Nanobody variants against an acylphosphatase

The target is the acylphosphatase of Teredinibacter turnerae: MIRHYRVRGKVQGVSFRANTRRRARALQLRGWVQNCEDGSVEACASGDESALEEFEQWLGRGPVWARVDSVQAKTLPETLIENEQAQYLLTEFRNLLST

The starting binder is a nanobody of 125 residues: QVQLQESGGGLVQAGGSLRLSCTTSGFTDDDFYISWFRQAPGEEREFVGEITWTFGSTRYADSVKGRFTISRDNAKNTFYLQMNSLKTEDTAVYYCARRLLLYYDGSDEKFYDPWGQGTQVTVSS

The two are predicted to dock like this:
């Protein structure tokens, strides 16, 4: 299962991305997390449905200094993994740098 | 089934303005990015800017930031590229393209499908 997330609130500058990567790796999830220019955090995660449920619950809380106002989630078509670029993106869980 | 079509290109003098349109069809209901790229003769395609379908969040290449604005008309399934303070170096064929949410790198053209056919913009001095 592959899901996309947009997390809004006080979520940048509070180690959100680093903690997201740590949590995702502990759950055997693959994908990425990045900051967006509008102040939100964006992520994609692929793995077991039960692991994704735990991950989503964590996204709703965030790290200690974060305030999560909303999490928008969308399931992506599993046929995306047939694409060569998609397979490359899903080899690990990446913390993408941005300012 | 999913299709994009650019329009609104033409000849304009430096310092002038032009608005391009990207009309979309065949999209079902997924959130995605619509991006503008441009290609001058003999050059590689260059990222210009992007907008998210649902939230209207925008991002621009440094070369156009402050001069170009991307917007969406929700009623017409149309995206716009408003180009102001045009320079001769803005002369190019302009394309719109869709990128799915899985692909985080909006500047890499390989992550886009489909592409429009392009519209020529020529800026004279």
């Amino acid at each position: 299962m592959i899901r996309h997330y947009r997390v809004r609130g006080k979520v940048q500058g509070v180690s959100f991305r680093a903690n997201t990567r740590r949590r995702a790796r502990a759950l055997q999830l693959r994908g990425w997390v990045q900051n967006c220019e509008d102040g939100s955090v964006e992520a994609c995660a692929s793995g077991d449905e039960s692991a994704l449920e735990e991950f989503e619950q964590w996204l709703g809380r965030g790290p200690v200094w974060a305030r999560v106002d909303s999490v928008q989630a969308k399931t992506l078509p599993e046929t995306l993994i047939e694409n060569e670029q998609a397979q490359y993106l899903l080899t690990e869980f990446r913390n993408l740098l941005s300012t | 089934q999913v299709q994009l079509q650019e329009s609104g290109g033409g000849l304009v003098q430096a310092g002038g303005s032009l608005r391009l349109s990207c009309t979309t069809s065949g999209f079902t209901d997924d959130d995605f990015y619509i991006s503008w790229f441009r290609q001058a003769p003999g050059e590689e395609r260059e990222f210009v800017g992007e907008i998210t379908w649902t939230f209207g969040s925008t991002r621009y290449a440094d070369s156009v930031k402050g001069r170009f604005t991307i917007s969406r008309d929700n009623a017409k399934n149309t995206f716009y590229l408003q180009m102001n303070s045009l320079k001769t170096e803005d002369t190019a064929v302009y394309y719109c393209a869709r990128r799915l949410l899985l692909y985080y790198d909006g500047s890499d053209e390989k992550f886009y499908d489909p592409w429009g056919q392009g519209t020529q913009v020529t800026v004279s001095s």

The site spans target strands carrying His4, Arg6, Trp32, Glu42, Cys44 and Lys74, neighbouring loops, and a helical region that includes Leu80, Gln85, Ala86 and Leu89. The nanobody's first two binding loops, CDR1 and CDR2, meet mostly polar and charged residues, while CDR3 covers a more hydrophobic surface. Numbering runs sequentially along each chain and follows no antibody scheme.

All structures and outcomes here are computed, so each verdict comes from a prediction rather than an experiment. Every replacement is in the binder, and each variant is compared with the baseline, the best design up to that point.

Q: Is Leu102Phe deleterious to binding of the target?

A: Yes, it is predicted to be deleterious. In CDR3, Leu102 nestles against the target's Cys44, Leu80 and Ala86 and makes a backbone hydrogen bond to its Trp32. With phenylalanine, the binder cannot be placed reliably. The rigid ring may fit this hydrophobic patch poorly, though there are no dependable new contacts to confirm it. Leucine stays.

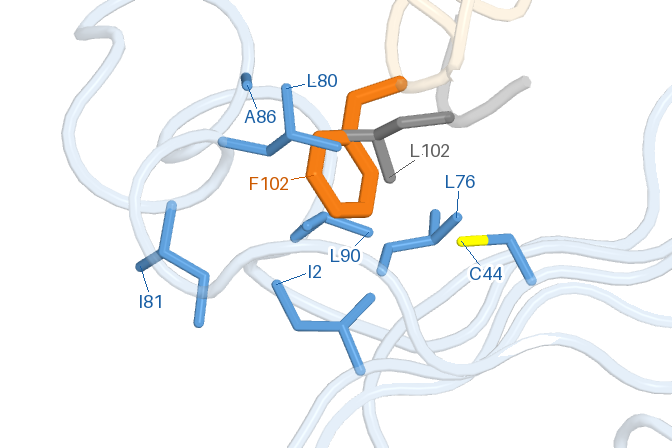
Leu102Phe near target Cys44, Leu80 and Ala86, with the old side chain in gray, the new one in orange and target residues in blue. In every panel, a dashed line is a polar contact in that particular model; only those that persist from model to model count as bonds in the text.

Q: If Asp31Asn and Thr52Val were the only differences from the baseline, would binding remain the same?

A: No, it is predicted to increase. Asp31 in CDR1 rests against target Lys74, and asparagine keeps that contact while also reaching target Leu76, which may prefer an uncharged neighbour. Position 52 in CDR2 only grazes target Arg6 with either side chain, and binder Tyr103 loses its contact with target Ala86. Neither replacement can take the credit alone, and both enter the baseline.

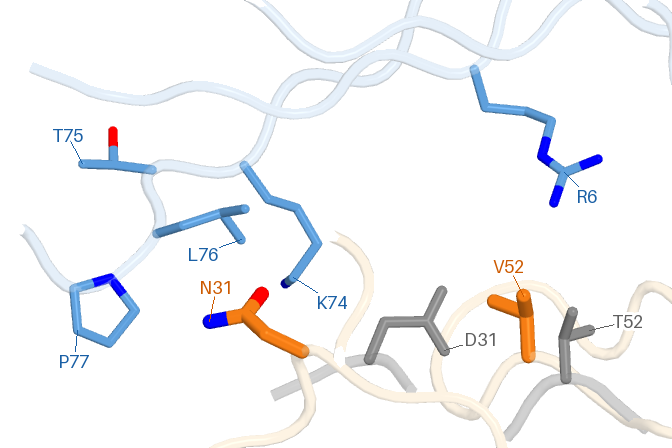
Asp31Asn and Thr52Val with target Arg6, Lys74 and Leu76.

Q: Compared with the baseline, does the variant with Gly106Ile and Lys110Thr show improved binding?

A: Yes, predicted binding improves. Both positions lie in CDR3. Lys110 only brushes target Gln85, whereas the shorter threonine forms a hydrogen bond with it. Position 106 has no lasting target contact before or after. Elsewhere, binder Arg59 gains a salt bridge to target Glu37, and binder Tyr103 regains target Ala86. The new hydrogen bond plausibly helps, but this variant cannot separate the two replacements. Both are carried forward.

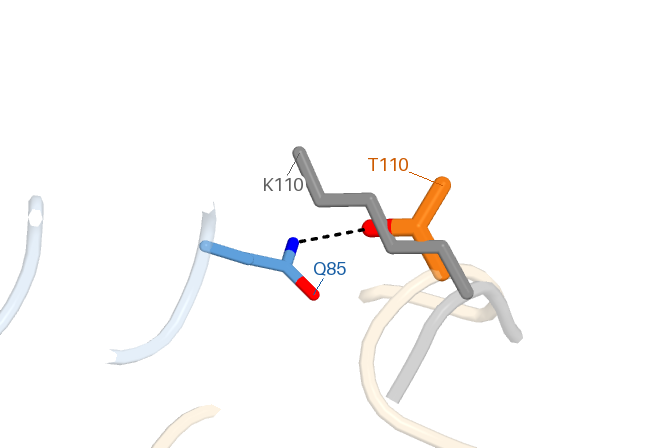
Lys110Thr beside target Gln85.

Q: Would Thr110Arg make this nanobody worse at binding the target, or better?

A: Worse, by the prediction. Arginine gives up threonine's hydrogen bond to target Gln85 and scarcely meets that residue. Binder Tyr104 also loses its backbone hydrogen bond to target Gln34, and binder Phe111 its contact with target Leu89. Since lysine also engages the glutamine poorly, a short polar side chain seems to suit this spot better than a long, positive one. Threonine stays.

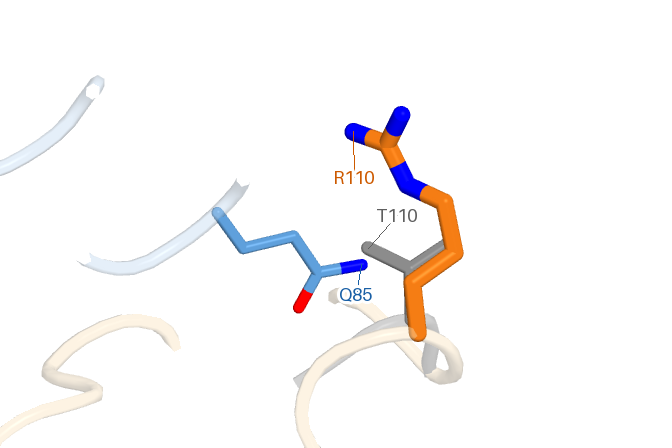
Thr110Arg beside target Gln85.

Q: Is Leu101Ser deleterious to binding?

A: Yes, severely so in the prediction. Leu101 in CDR3 lies against target His4 and Leu76, and the serine variant yields no trustworthy arrangement of the complex. A small polar side chain probably cannot supply the nonpolar surface that leucine offers these residues. The baseline is unchanged.

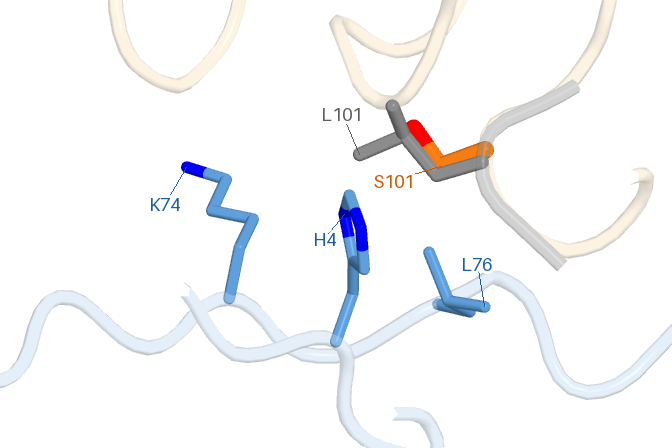
Leu101Ser with target His4, Lys74 and Leu76.

Q: If Asn31Thr and Asp105Gly were the only differences, would binding remain the same?

A: No, it is expected to fall sharply. In the baseline, Asn31 touches target Lys74 and Leu76 and hydrogen bonds to the lysine, while Asp105 in CDR3 has no stable target partner. The variant's placement is too uncertain to read contacts from. Threonine's branch near the backbone might fit badly, or glycine might loosen CDR3, and either could be responsible. Neither is kept.

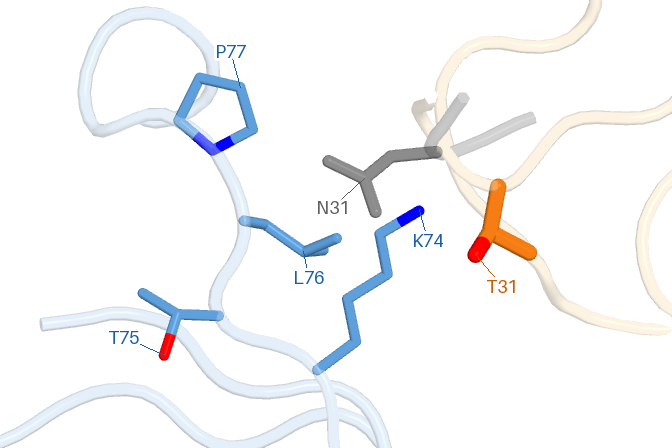
Asn31Thr with target Lys74, Thr75, Leu76 and Pro77.

Q: Set against the baseline, does the Leu102Ile version bind better?

A: No, predicted binding declines. Isoleucine retains the backbone hydrogen bond to target Trp32 and the packing against target Cys44, Leu80 and Leu90, but loses target Ala86. The two side chains are hydrophobic isomers, so the difference probably comes from shape, with isoleucine branching closer to the backbone. Leucine remains.

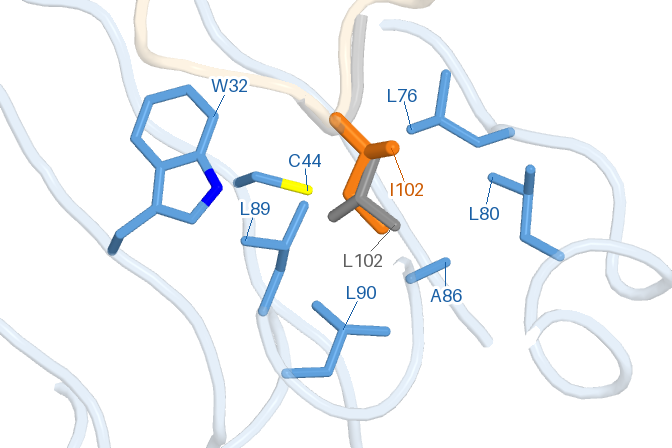
Leu102Ile among target Trp32, Cys44, Leu80, Ala86 and Leu90.

Q: Hypothetically, would Phe32Tyr make binding worse or better?

A: Better, as computed. This CDR1 position holds no consistent contact with the target, with or without the added hydroxyl. The changes appear elsewhere: binder Phe55 gains a backbone hydrogen bond to target Arg8, binder Ser57 a hydrogen bond to target Asp38, and binder Leu102 a contact with target Leu89, while binder Asp30 loses a salt bridge to target Lys74. The loops may settle differently, but no direct contact explains the gain. Tyr32 joins the baseline.

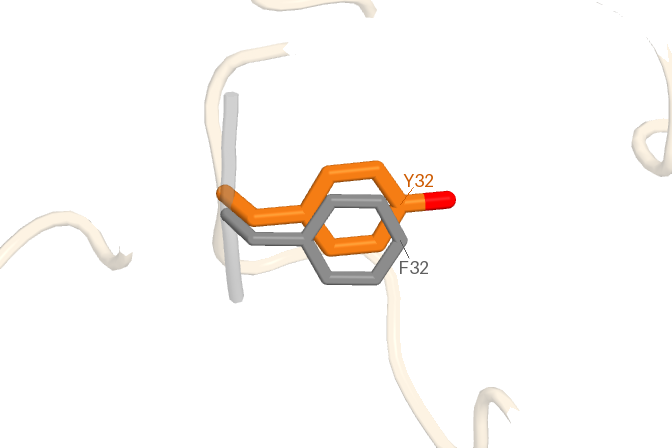
Phe32Tyr, with no target residue close enough to be drawn.

Q: Are Leu102Tyr and Phe111Leu together deleterious to binding?

A: Yes, the predicted loss is large. Tyr102 keeps the target's Trp32, Leu80 and Leu89 as partners but trades its Cys44, Ala86 and Leu90 for Ile2, Leu76 and Pro77, adding hydrogen bonds to target Pro77 and Tyr88. Further along CDR3, Leu111 keeps target Gln85 but loses the ring's contact with target Leu89. Among other shifts, binder Tyr33 loses its hydrogen bond to target Arg6. The new contacts apparently cannot make up for the old ones, although the blame cannot be divided between the replacements. Both are dropped.

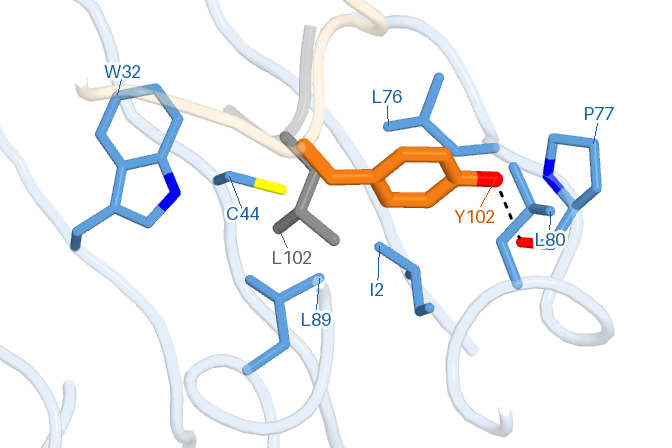
Leu102Tyr with target Ile2, Trp32, Cys44, Leu76, Pro77, Leu80 and Leu89.

Q: With Phe55Ser as the only difference, would binding stay the same?

A: No, modelled binding drops steeply. Phe55 in CDR2 spreads across target His4, Arg6, Gln72 and Lys74 and makes a backbone hydrogen bond to target Arg8. Serine merely skims target Gln72, and binder Arg59 loses its salt bridge to target Glu37. New polar links from binder Asp30 and Asn31 to target Lys74 do not compensate. Long polar side chains also offer carbon surfaces for packing, which probably explains why a broad ring suits this patch. Phenylalanine is retained.

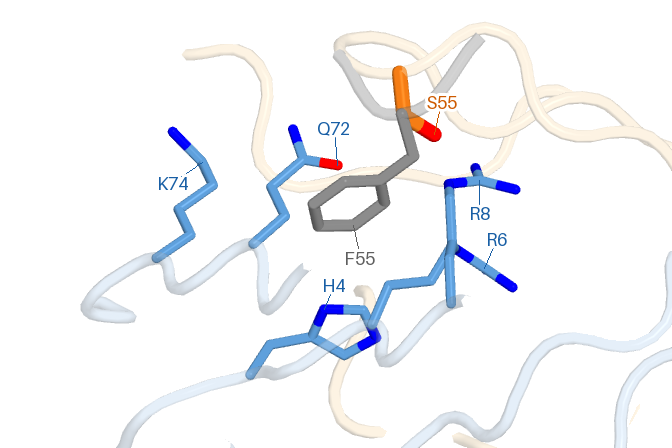
Phe55Ser with target His4, Arg6, Arg8, Gln72 and Lys74.

Q: Now that the baseline carries Tyr32, does Leu102Ile improve binding?

A: No, binding is predicted to decline here too. Leucine contacts target Cys44, Leu80, Ala86, Leu89 and Leu90. Isoleucine keeps only the last of these, along with the backbone hydrogen bond to target Trp32. This strengthens the inference that the patch selects for shape as well as hydrophobicity. The baseline stands.

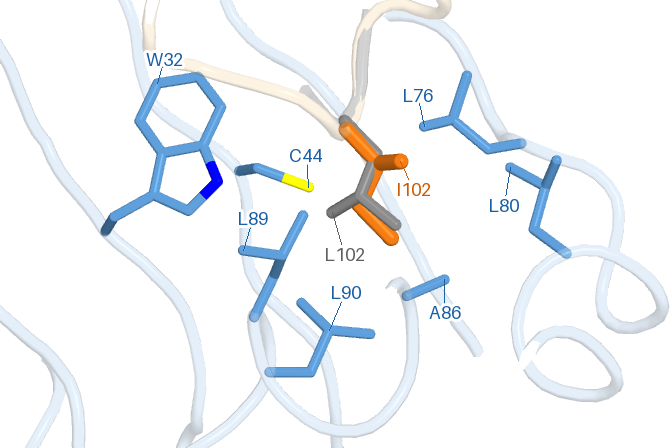
Leu102Ile with target Trp32, Cys44, Leu80, Ala86, Leu89 and Leu90.

Q: Would Leu101Val together with Tyr104Gly make binding worse or better?

A: Far worse, according to the prediction. Valine preserves the contacts of position 101 with target His4 and Leu76. Tyr104, also in CDR3, lies against the target's Trp32, Leu89 and Leu96, with a hydrogen bond to its Arg94 and a backbone one to its Gln34. Glycine leaves only glancing contacts, and binder Tyr33 loses its bond to target Arg6. The missing ring looks the likelier cause, but the pair does not prove it. Neither replacement is adopted.

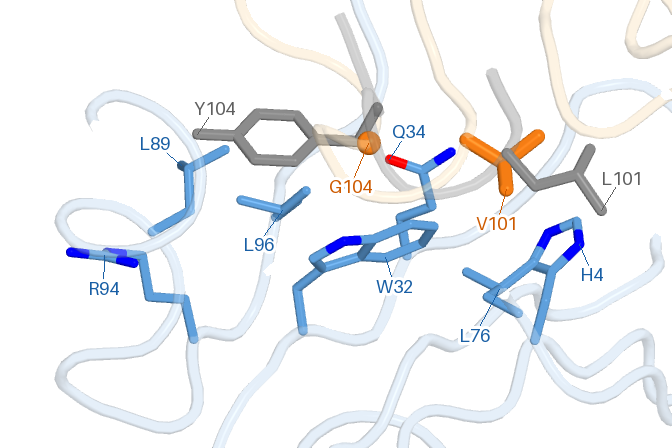
Leu101Val and Tyr104Gly with target His4, Trp32, Gln34, Leu76, Leu89, Arg94 and Leu96.

Q: Is Asn31Leu deleterious to binding?

A: No, it is predicted to be advantageous. Leucine meets the same target residues as asparagine, Lys74 and Leu76, so the contacts alone do not explain the gain. A nonpolar side chain of similar size may sit more comfortably against the target's leucine and the carbon stem of its lysine. Leu31 enters the baseline.

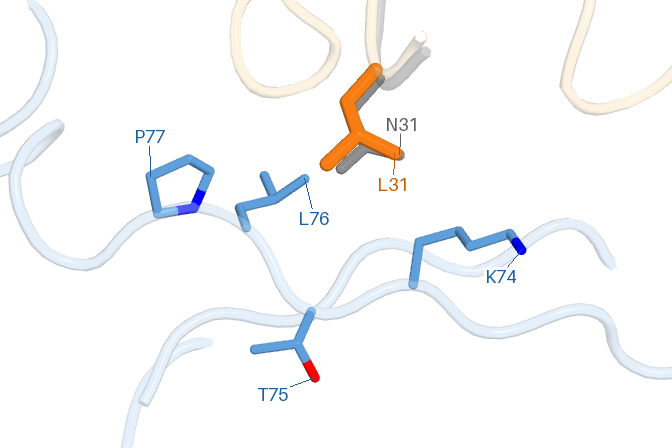
Asn31Leu with target Lys74, Thr75, Leu76 and Pro77.

Q: If Tyr33Phe were the only difference, would binding remain the same?

A: No, it is predicted to decrease greatly. Tyr33 in CDR1 hydrogen bonds to target Arg6 and Glu42. Phenylalanine lacks only the hydroxyl, yet no reliable binding geometry emerges. A hydroxyl can both accept and donate hydrogen bonds, which probably makes it a good match for this oppositely charged pair. Tyrosine stays.

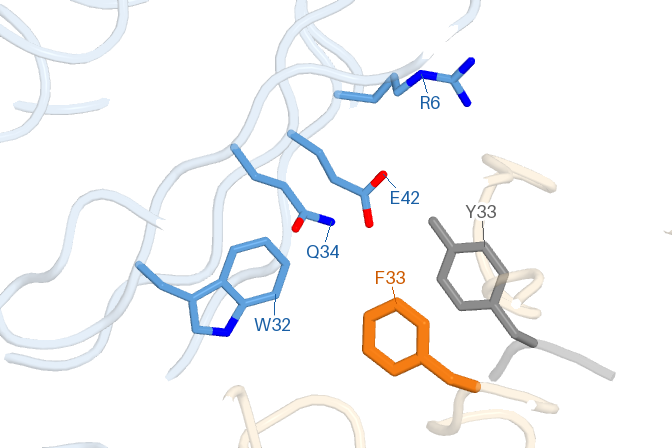
Tyr33Phe with target Arg6, Trp32, Gln34 and Glu42.

Q: Compared with the baseline, does the Leu31Trp version have improved binding?

A: No, computed binding declines sharply. Tryptophan still meets target Lys74 and Leu76 and extends to target Pro77. Binder Asp30 gains a salt bridge to target Lys74, while binder Phe55 loses its contact with that lysine. The bulky ring may disturb neighbouring packing, though the contacts hardly account for so large a loss. Leucine is kept.

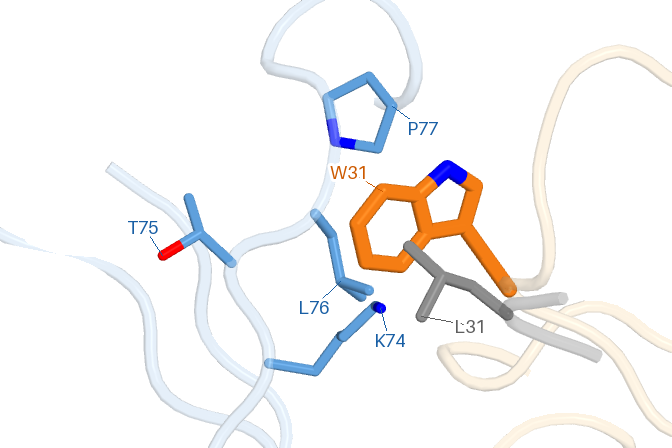
Leu31Trp with target Lys74, Thr75, Leu76 and Pro77.

Q: Would Tyr104Gly on its own make binding worse or better?

A: Much worse, as modelled. Tyrosine's packing against target Trp32, Leu89 and Leu96 and its backbone hydrogen bond to target Gln34 give way to faint contacts. Binder Leu102 also loses target Cys44 and picks up target Leu76. Glycine removes a broad packing surface and may make the loop more flexible. This replacement alone is enough for a large predicted loss, while the effect of Leu101Val alone remains unknown. Tyrosine is retained.

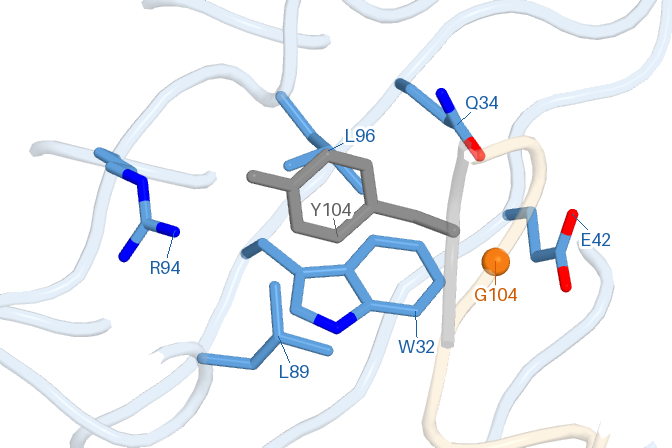
Tyr104Gly with target Trp32, Gln34, Glu42, Leu89 and Leu96.

The best design overall carries Asp31Leu, Phe32Tyr, Thr52Val, Gly106Ile and Lys110Thr. It is predicted to bind far better than the starting nanobody, and its interface is modelled with confidence.

Its sequence is: QVQLQESGGGLVQAGGSLRLSCTTSGFTDDLYYISWFRQAPGEEREFVGEIVWTFGSTRYADSVKGRFTISRDNAKNTFYLQMNSLKTEDTAVYYCARRLLLYYDISDETFYDPWGQGTQVTVSS

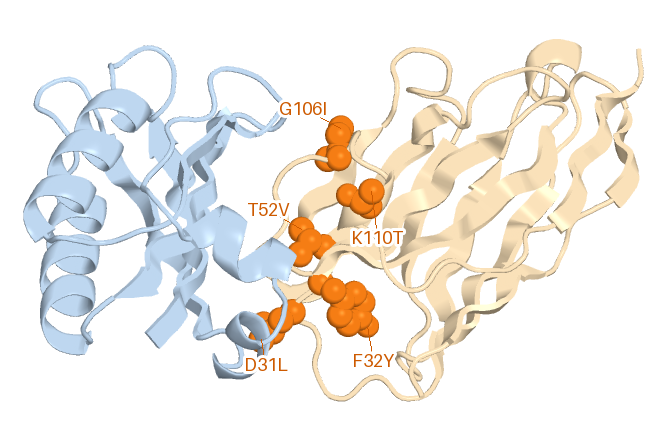
The whole final complex, with the target in pale blue, the binder in pale orange and the side chains that differ from the start as orange spheres.

What, then, does this target want from a binder? The predictions favor a hydrophobic CDR3, with Leu101 against target His4 and Leu76, Leu102 in the patch around target Cys44 and Leu80, and Tyr104 across target Trp32, Leu89 and Leu96. On the more polar strands, they favor the broad ring of binder Phe55 and the hydroxyl of binder Tyr33, which links target Arg6 and Glu42.

Around these anchors, they favor a medium-sized nonpolar side chain, leucine, at binder position 31, and a short hydrogen-bonding one, threonine, at 110. Binder Tyr32 appears to help indirectly, while Val52 and Ile106 arrive only alongside other replacements, so their own worth is unknown.

The predictions argue against shrinking binder positions 55 or 101 to serine or 104 to glycine, removing the hydroxyl at 33, or placing tryptophan at 31 or arginine at 110. At 102, they favor leucine over both its isomer and an aromatic ring, which suggests that fit matters more there than added bulk.